# Fitting a nanobody to the strands of a head-tail adaptor protein

How does a binder grip a surface made mostly of β-strands? Exposed backbone needs hydrogen-bond partners at the right distance and angle, while the side chains around it, some greasy and some charged, each need suitable company. That is the problem posed by this site on the head-tail adaptor protein from Gottschalkiaceae bacterium SANA.

The target sequence is: MRAGALNERIVIMDRVRSSDGVGGSTNAYEARLTLWANVKKEAEKRTITIRHRKDVAAGQFLLHDGRTYEITDTSDPSGRRREMKLECEEV

Our starting nanobody is: QVQLVETGGGLVQPGGSLRLSCTASGFILGPAEVTWYRQAPGKQRELVAVIAADDSHTNYTDSVRGRFTISRDNTKNMVYLQMNSLKPEDTAVYYCNVGGLNSWGQGTQVTVSS

Predicted complex (target, then binder):
């Protein structure tokens, strides 16, 4: 039962070390989830609302509108475990 | 930053087959939902096929159902579109995309002509 306000698509990602075969590594983003979201733009920050879930947390990242953000905080202001807010800063 | 790259297009006769590939630069697709689209000259971009995160859910627009197959190989960071029994009306530039992008790659041209 999706409200009309969750009308954007985002990808939740983890930053992982990517092996280049032997001995080397690079940082990369690995997709975990594709979700519907509401995105509120506030200059370089985003407040993103998704349905409540346990597998999205601060320290993860997300892709929206071609840009990568770090999730710096999560909250459930109502306490009702229906929606949650992600505070995000562009990487 | 994140870019998707489409390859595998070409010129083929009706009834022929092609396999398109979609990969990402700077990004591991993982279980992300991936969608193939196409845009024929003078037409709007339309959805062709989608593969969902759990890989048990694929869907196709009616005009390609039974002829096209979307699949994923996470060990190669690739999503594929196998196109069989190609028809002239499949002629288009084909694009792949993931949620969260607002731009398109260059796409790959598929031309079906006798």
């Amino acid at each position: 039962m999706r409200a009309g306000a969750l009308n954007e698509r985002i990808v939740i990602m983890d930053r992982v070390r990517s092996s280049d075969g032997v001995g080397g590594s690079t940082n990369a983003y690995e997709a975990r989830l594709t979700l519907w979201a509401n995105v509120k733009k506030e200059a370089e920050k985003r407040t993103i609302t998704i349905r409540h879930r346990k597998d999205v947390a601060a320290g993860q990242f997300l892709l929206h509108d071609g840009r990568t953000y770090e999730i710096t905080d999560t909250s459930d202001p109502s306490g009702r475990r229906r929606e949650m807010k992600l505070e995000c800063e562009e990487v | 930053q994140v870019q998707l790259v489409e390859t595998g297009g070409g010129l083929v006769q009706p009834g022929g087959s092609l396999r398109l590939s979609c990969t990402a630069s700077g990004f591991i697709l993982g279980p992300a939902e991936v969608t193939w689209y196409r845009q024929a000259p003078g037409k709007q971009r339309e959805l062709v096929a989608v593969i969902a995160a759990d890989d048990s859910h694929t869907n196709y627009t009616d005009s390609v159902r039974g002829r096209f197959t979307i699949s994923r190989d996470n060990t190669k960071n690739m999503v594929y579109l196998q196109m069989n029994s190609l028809k002239p009306e499949d002629t288009a530039v084909y694009y792949c995309n993931v949620g969260g992008l607002n731009s398109w790659g260059q796409g790959t041209q598929v031309t079906v002509s006798s």

Every structure and binding outcome here is predicted, and none is measured. Numbering runs sequentially along each chain and follows no antibody scheme. Residues belong to the binder unless assigned to the target, and each mutant is built on and compared with the reference, the best design so far.

## The strand around target T34 and the loop at target D65

A53, in CDR2, has no lasting contact with the target. Does A53S raise, lower or preserve predicted binding?

It raises it, and this mutant becomes the reference. S53 hydrogen-bonds to the backbone of target T34, while P31 stops resting against target A31. The likely gain is that a small hydroxyl satisfies an exposed backbone group while adding little bulk.

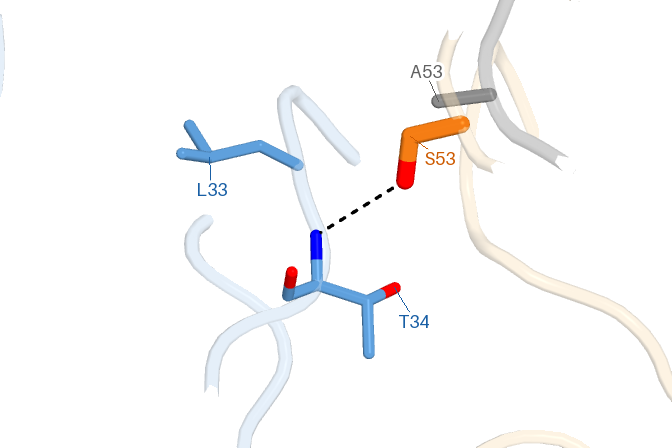
A53S beside target L33 and T34, with the old side chain gray, the new one orange and the target's residues blue. In every panel, a dashed line is a polar contact in that particular model; the discussion ignores those that don't recur across predictions.

E33 forms a salt bridge with target R9 and both touches and hydrogen-bonds to target T34. G99 grazes target R9, V11 and L63, and G100 pairs backbone to backbone with target D65 and G66. Briefly, what does E33H+G99E+G100I do to predicted binding?

It impairs it severely. No credible complex emerges, so there are no new contacts to read. Losing the salt bridge and crowding two glycine positions are both plausible causes, and we cannot separate them.

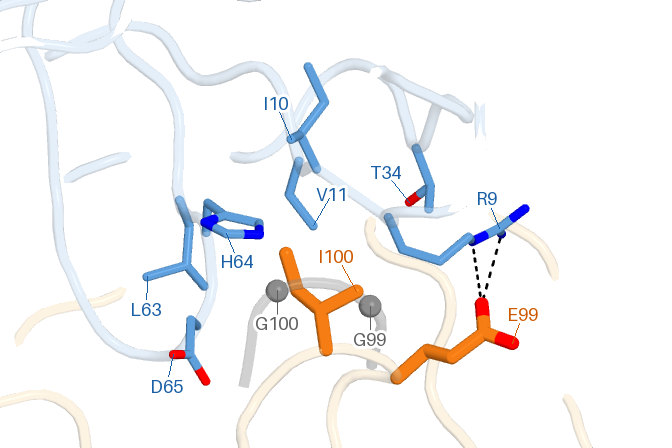
G100I and G99E near target R9, V11, L63 and D65.

I28 lies against target E30 and shares backbone hydrogen bonds with target Y29 and A31, while G100 holds the target's D65–G66 loop. We need a binder at least as good as the reference, so is I28M+G100H predicted to clear that bar?

No, it falls far short, and the binder cannot be placed reliably. A substitution leaves the backbone groups present, but a new side chain may keep them from reaching their partners. Either mutation could be responsible.

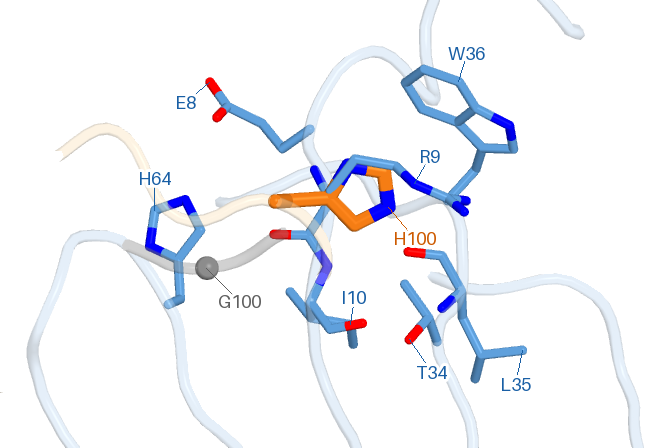
G100H, with the mutant laid onto the earlier design's pose, near target R9, T34, W36 and H64.

H57 has no regular partner, whereas N102 touches target D65 and hydrogen-bonds to its backbone. Does H57S+N102S retain, exceed or fall short of the reference's computed binding?

It roughly retains it, and the reference stays as it is. S102 still touches target D65 but lacks the hydrogen bond, which suggests that this bond contributes little.

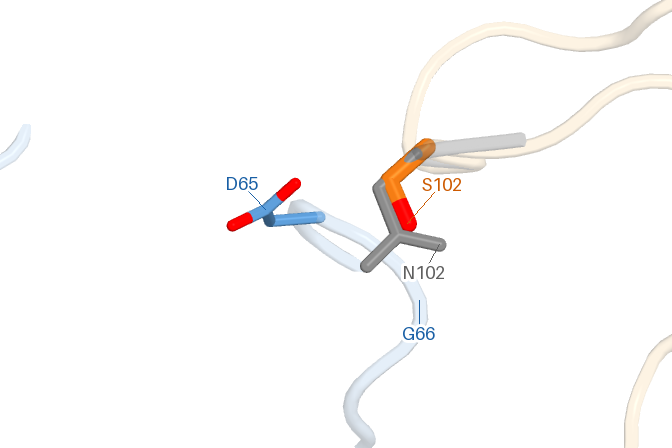
N102S beside target D65 and G66.

## The CDR loops and the target's Y29–R32 stretch

P31 leans on target R32, A52 has no persistent contact, and G99 only brushes target R9, V11 and L63. Does P31Y+A52S+G99P raise, lower or preserve modelled binding?

It raises it, and all three mutations enter the reference. Y31 still meets target R32 and adds a backbone hydrogen bond with target A31. P99 settles against target R9, and S52 remains without a partner. Nearby, F27 trades contact with target Y29 for target L63, and S53 reaches target L33.

Replacing proline frees a backbone NH, which may help CDR1 pair with the strand, and the new proline may stiffen CDR3. No single mutation can claim the credit.

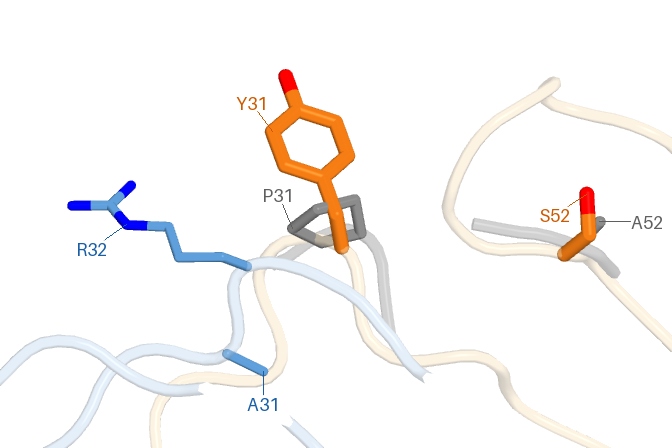
P31Y and A52S with target A31 and R32.

Neither D54 nor H57, both in CDR2, engages the target consistently. In short, what does D54G+H57S do to expected binding?

It improves it, and both mutations are carried forward. Neither new residue finds a partner, although S53 now also nestles against target T34. Direct contacts explain little here, but a more pliable CDR2 may seat S53 better.

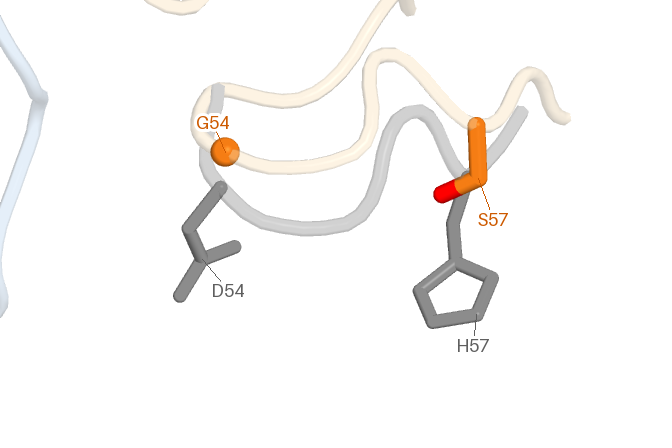
D54G and H57S, with no target residue close enough to draw.

G30 skims target E30 and A31, and V98 just reaches target V11. Is G30W+V98Q predicted to be at least as good as the reference?

No, it misses by a wide margin. W30 lies against target V16 and E30 and makes backbone bonds with target Y29 and A31, while Q98 grazes target L63. The whole binder shifts, bringing Q1 and V2 to target G66. I28 gains a backbone bond with target N27 but loses its hold on target E30 and A31, and F27 also leaves target A31. CDR1 seems to have slipped along the strand into a poorer alignment, though either mutation may contribute.

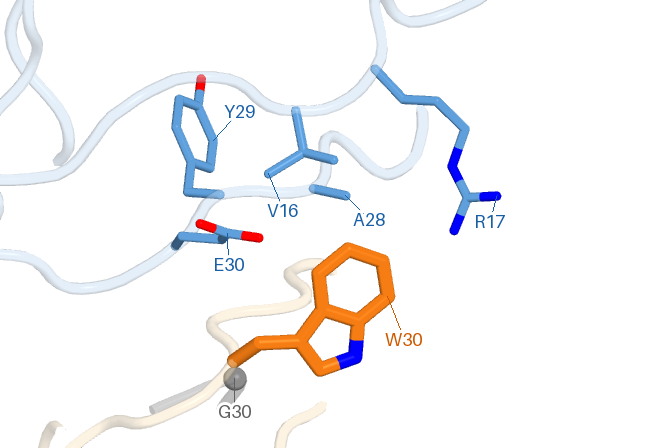
G30W, with the old binder laid onto the new pose, near target V16, Y29 and E30.

Now take G30F alone, at that same glycine with its faint contact to target E30 and A31. Does it retain, exceed or fall short of the reference's predicted binding?

It falls far short. F30 scarcely meets target E30, Y31 loses its backbone bond with target A31, and E33 lets go of target T34. New contacts from V2, G26 and F27 to target L63, Y29 and V11, respectively, do not compensate. Both aromatic substitutions fit the inference that bulk at position 30 unseats CDR1.

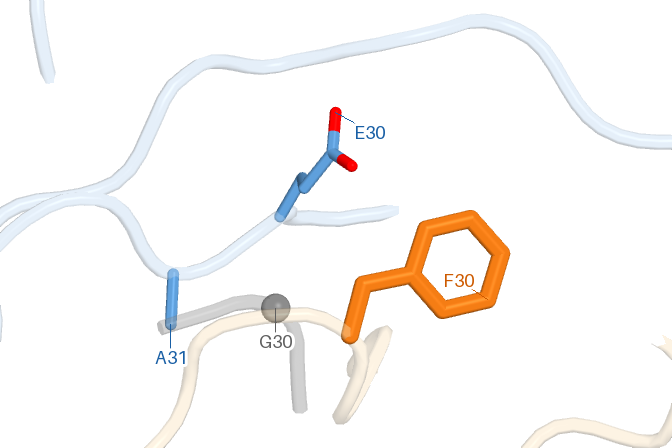
G30F beside target E30 and A31.

## Backbone pairing and the side chains around it

G100 bonds through its backbone to target D65 and G66. Does G100N raise, lower or preserve computed binding?

It lowers it sharply. Yet N100 keeps those bonds, adds one to the backbone of target R9, and touches target R9 and H64, so the contacts do not explain the loss. Glycine can adopt backbone angles and fit spaces that strain other residues, and this position may depend on that.

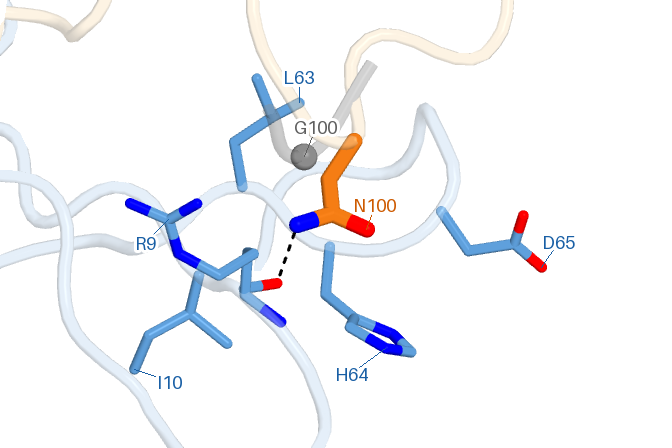
G100N among target R9, L63, H64 and D65.

I28 pairs with the backbone of target Y29 and A31 and touches target E30. Y31 also pairs with target A31, and G100 with target D65 and G66. Briefly, how does I28E+Y31W+G100R affect predicted binding?

It impairs it greatly. The binder sits differently, and none of the new residues keeps a contact. Replacing G100 might be enough to cause the loss, and a glutamate near target E30 could add charge repulsion.

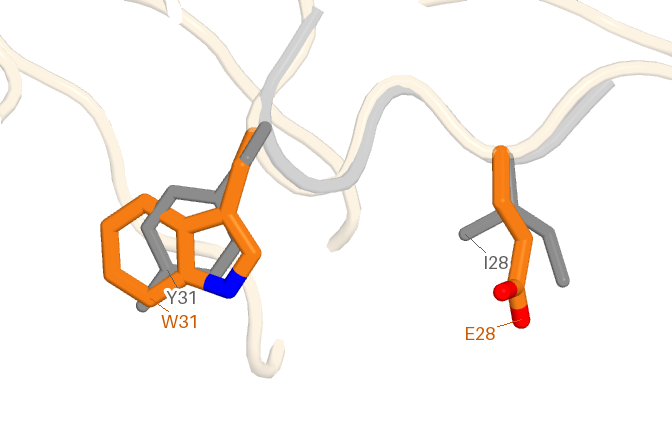
I28E and Y31W, with the old binder laid onto the new pose and no target residue near enough to draw.

G26 has no stable partner, while S53 fits against target L33 and T34 and bonds to the latter's backbone. If the reference sets the bar, is G26L+S53R expected to clear it?

No, it lands far below. L26 gains a backbone bond with target Y29 and P99 reaches target T34, but R53 keeps none of the serine's contacts. A long, charged side chain probably suits this spot poorly, although G26L may share the blame.

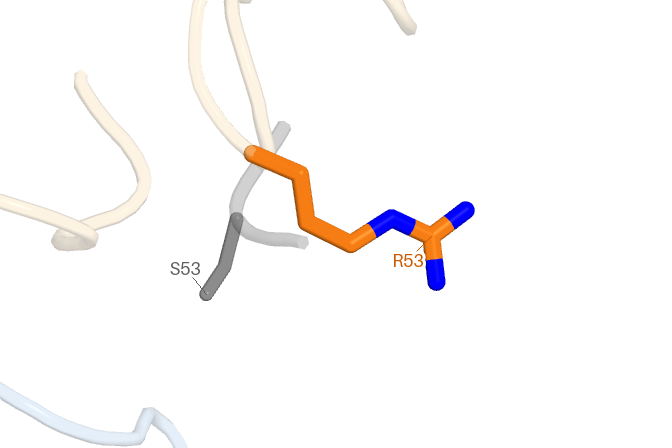
S53R, with the old binder laid onto the new pose and no target residue within drawing range.

Y31 holds target A31 backbone to backbone. Does Y31Q retain, exceed or fall short of the reference's modelled binding?

It retains about the same level, and the reference keeps tyrosine. Q31 makes the same bond and rests against target R32. The aromatic ring therefore looks dispensable, with the backbone probably doing the work.

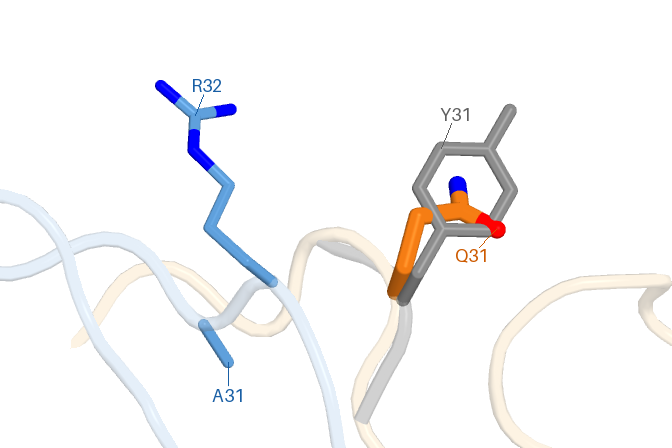
Y31Q beside target A31 and R32.

## CDR3 and the surface around target L63

L29 lightly touches target A31, P99 lies against target R9, and L101 against target L63. What does L29M+P99L+L101Q do to predicted binding?

It impairs it, and heavily. M29 and L99 keep their predecessors' contacts, but Q101 no longer holds target L63. Losing a hydrophobic leucine pair is a plausible cause, as is losing the rigidity of proline.

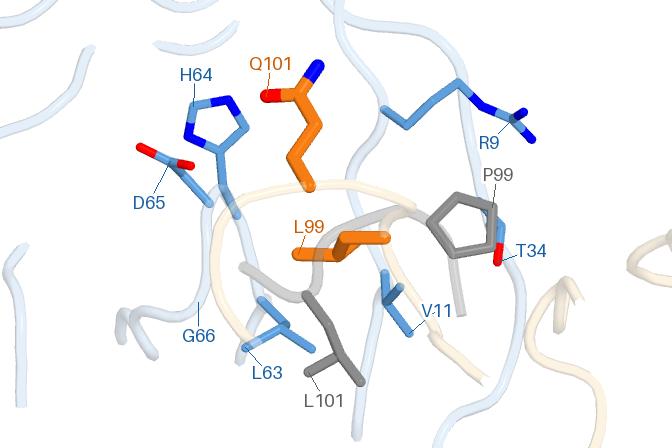
P99L and L101Q near target R9, V11, T34 and L63.

S53 sits at target L33 and T34, L101 at target L63, and N102 at target D65. Is S53W+L101A+N102Y predicted at least to match the reference?

No, it is far behind. W53 preserves the serine's contacts, including a hydrogen bond to the backbone of target T34, and Y102 stays against target D65. V2 picks up target L63, and P99 target T34. A101, however, only skims target L63 and G66. Suspicion again falls on the missing leucine, though the added aromatic bulk could also be costly.

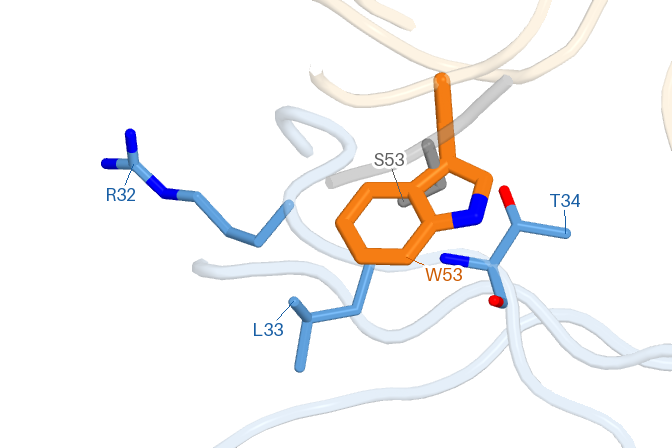
S53W beside target R32, L33 and T34.

I28 bonds to the backbone of target Y29 and A31 and touches target E30, while L101 and N102 meet target L63 and D65, respectively. Does I28W+L101N+N102T retain, exceed or fall short of the reference's expected binding?

It falls short by a long way, with no dependable bound arrangement. A polar residue facing target L63 and a large ring on the paired stretch of CDR1 could each be harmful, and this mutant cannot tell us which matters.

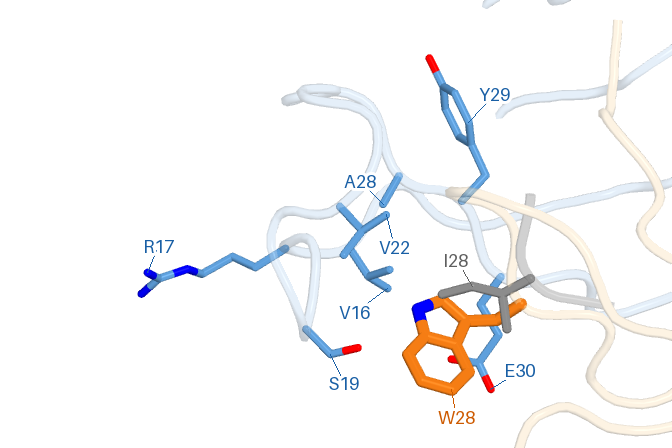
I28W near target V16, A28, Y29 and E30.

Consider G100I on its own, at the glycine whose backbone pairs with target D65 and G66. Does it raise, lower or preserve predicted binding?

It lowers it drastically, and no convincing complex forms. This mutation could thus account for the earlier loss with E33H+G99E+G100I, leaving the effect of its companions unknown. Isoleucine and asparagine each fare badly alone despite their different chemistry, which points to a need for glycine's size or backbone freedom.

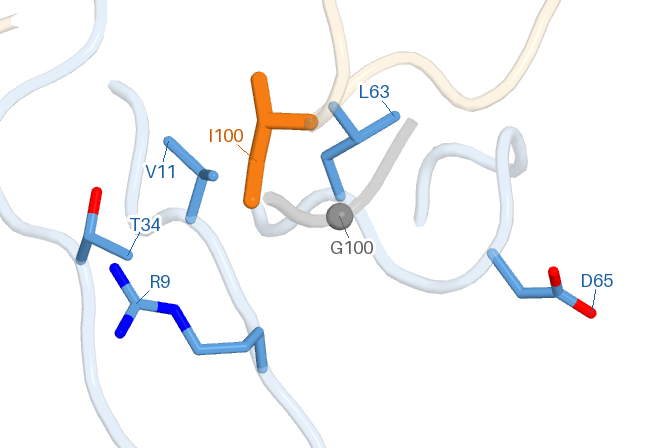
G100I among target R9, V11, T34, L63 and D65.

## The interface as a whole

The best design carries P31Y+A52S+A53S+D54G+H57S+G99P. It is predicted to bind far better than the starting nanobody, with moderate confidence in the modelled interface.

Its sequence is: QVQLVETGGGLVQPGGSLRLSCTASGFILGYAEVTWYRQAPGKQRELVAVISSGDSSTNYTDSVRGRFTISRDNTKNMVYLQMNSLKPEDTAVYYCNVPGLNSWGQGTQVTVSS

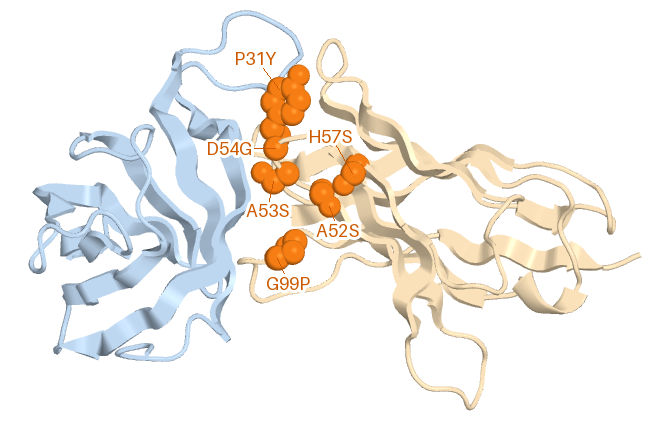
The whole final complex, with the target pale blue, the binder pale orange and the side chains that differ from the start as orange spheres.

So what does this target want from a binder? The predictions favor backbone pairing, with I28 and Y31 along the target's Y29–A31 strand and G100 against its D65–G66 loop. Hydrophobic side chains support that pairing, with F27 on target M13, A31 and L63, and L101 on target L63. Acidic E33 answers target R9, and P99 rests against the same arginine, though none of these supporting residues is tested alone. At position 53, the predictions favor a small hydrogen-bonding side chain that reaches the backbone of target T34.

They leave some freedom at position 31, where glutamine serves as well as tyrosine, and apparently at 102, where serine is tolerated. They also favor G54 and S57 together, away from direct contact. They argue against replacing G100 or putting an aromatic ring at position 30, and, less conclusively, against arginine at 53 or a small or polar residue at 101. Above all, they favor keeping the binder's backbone seated over adding side-chain contacts.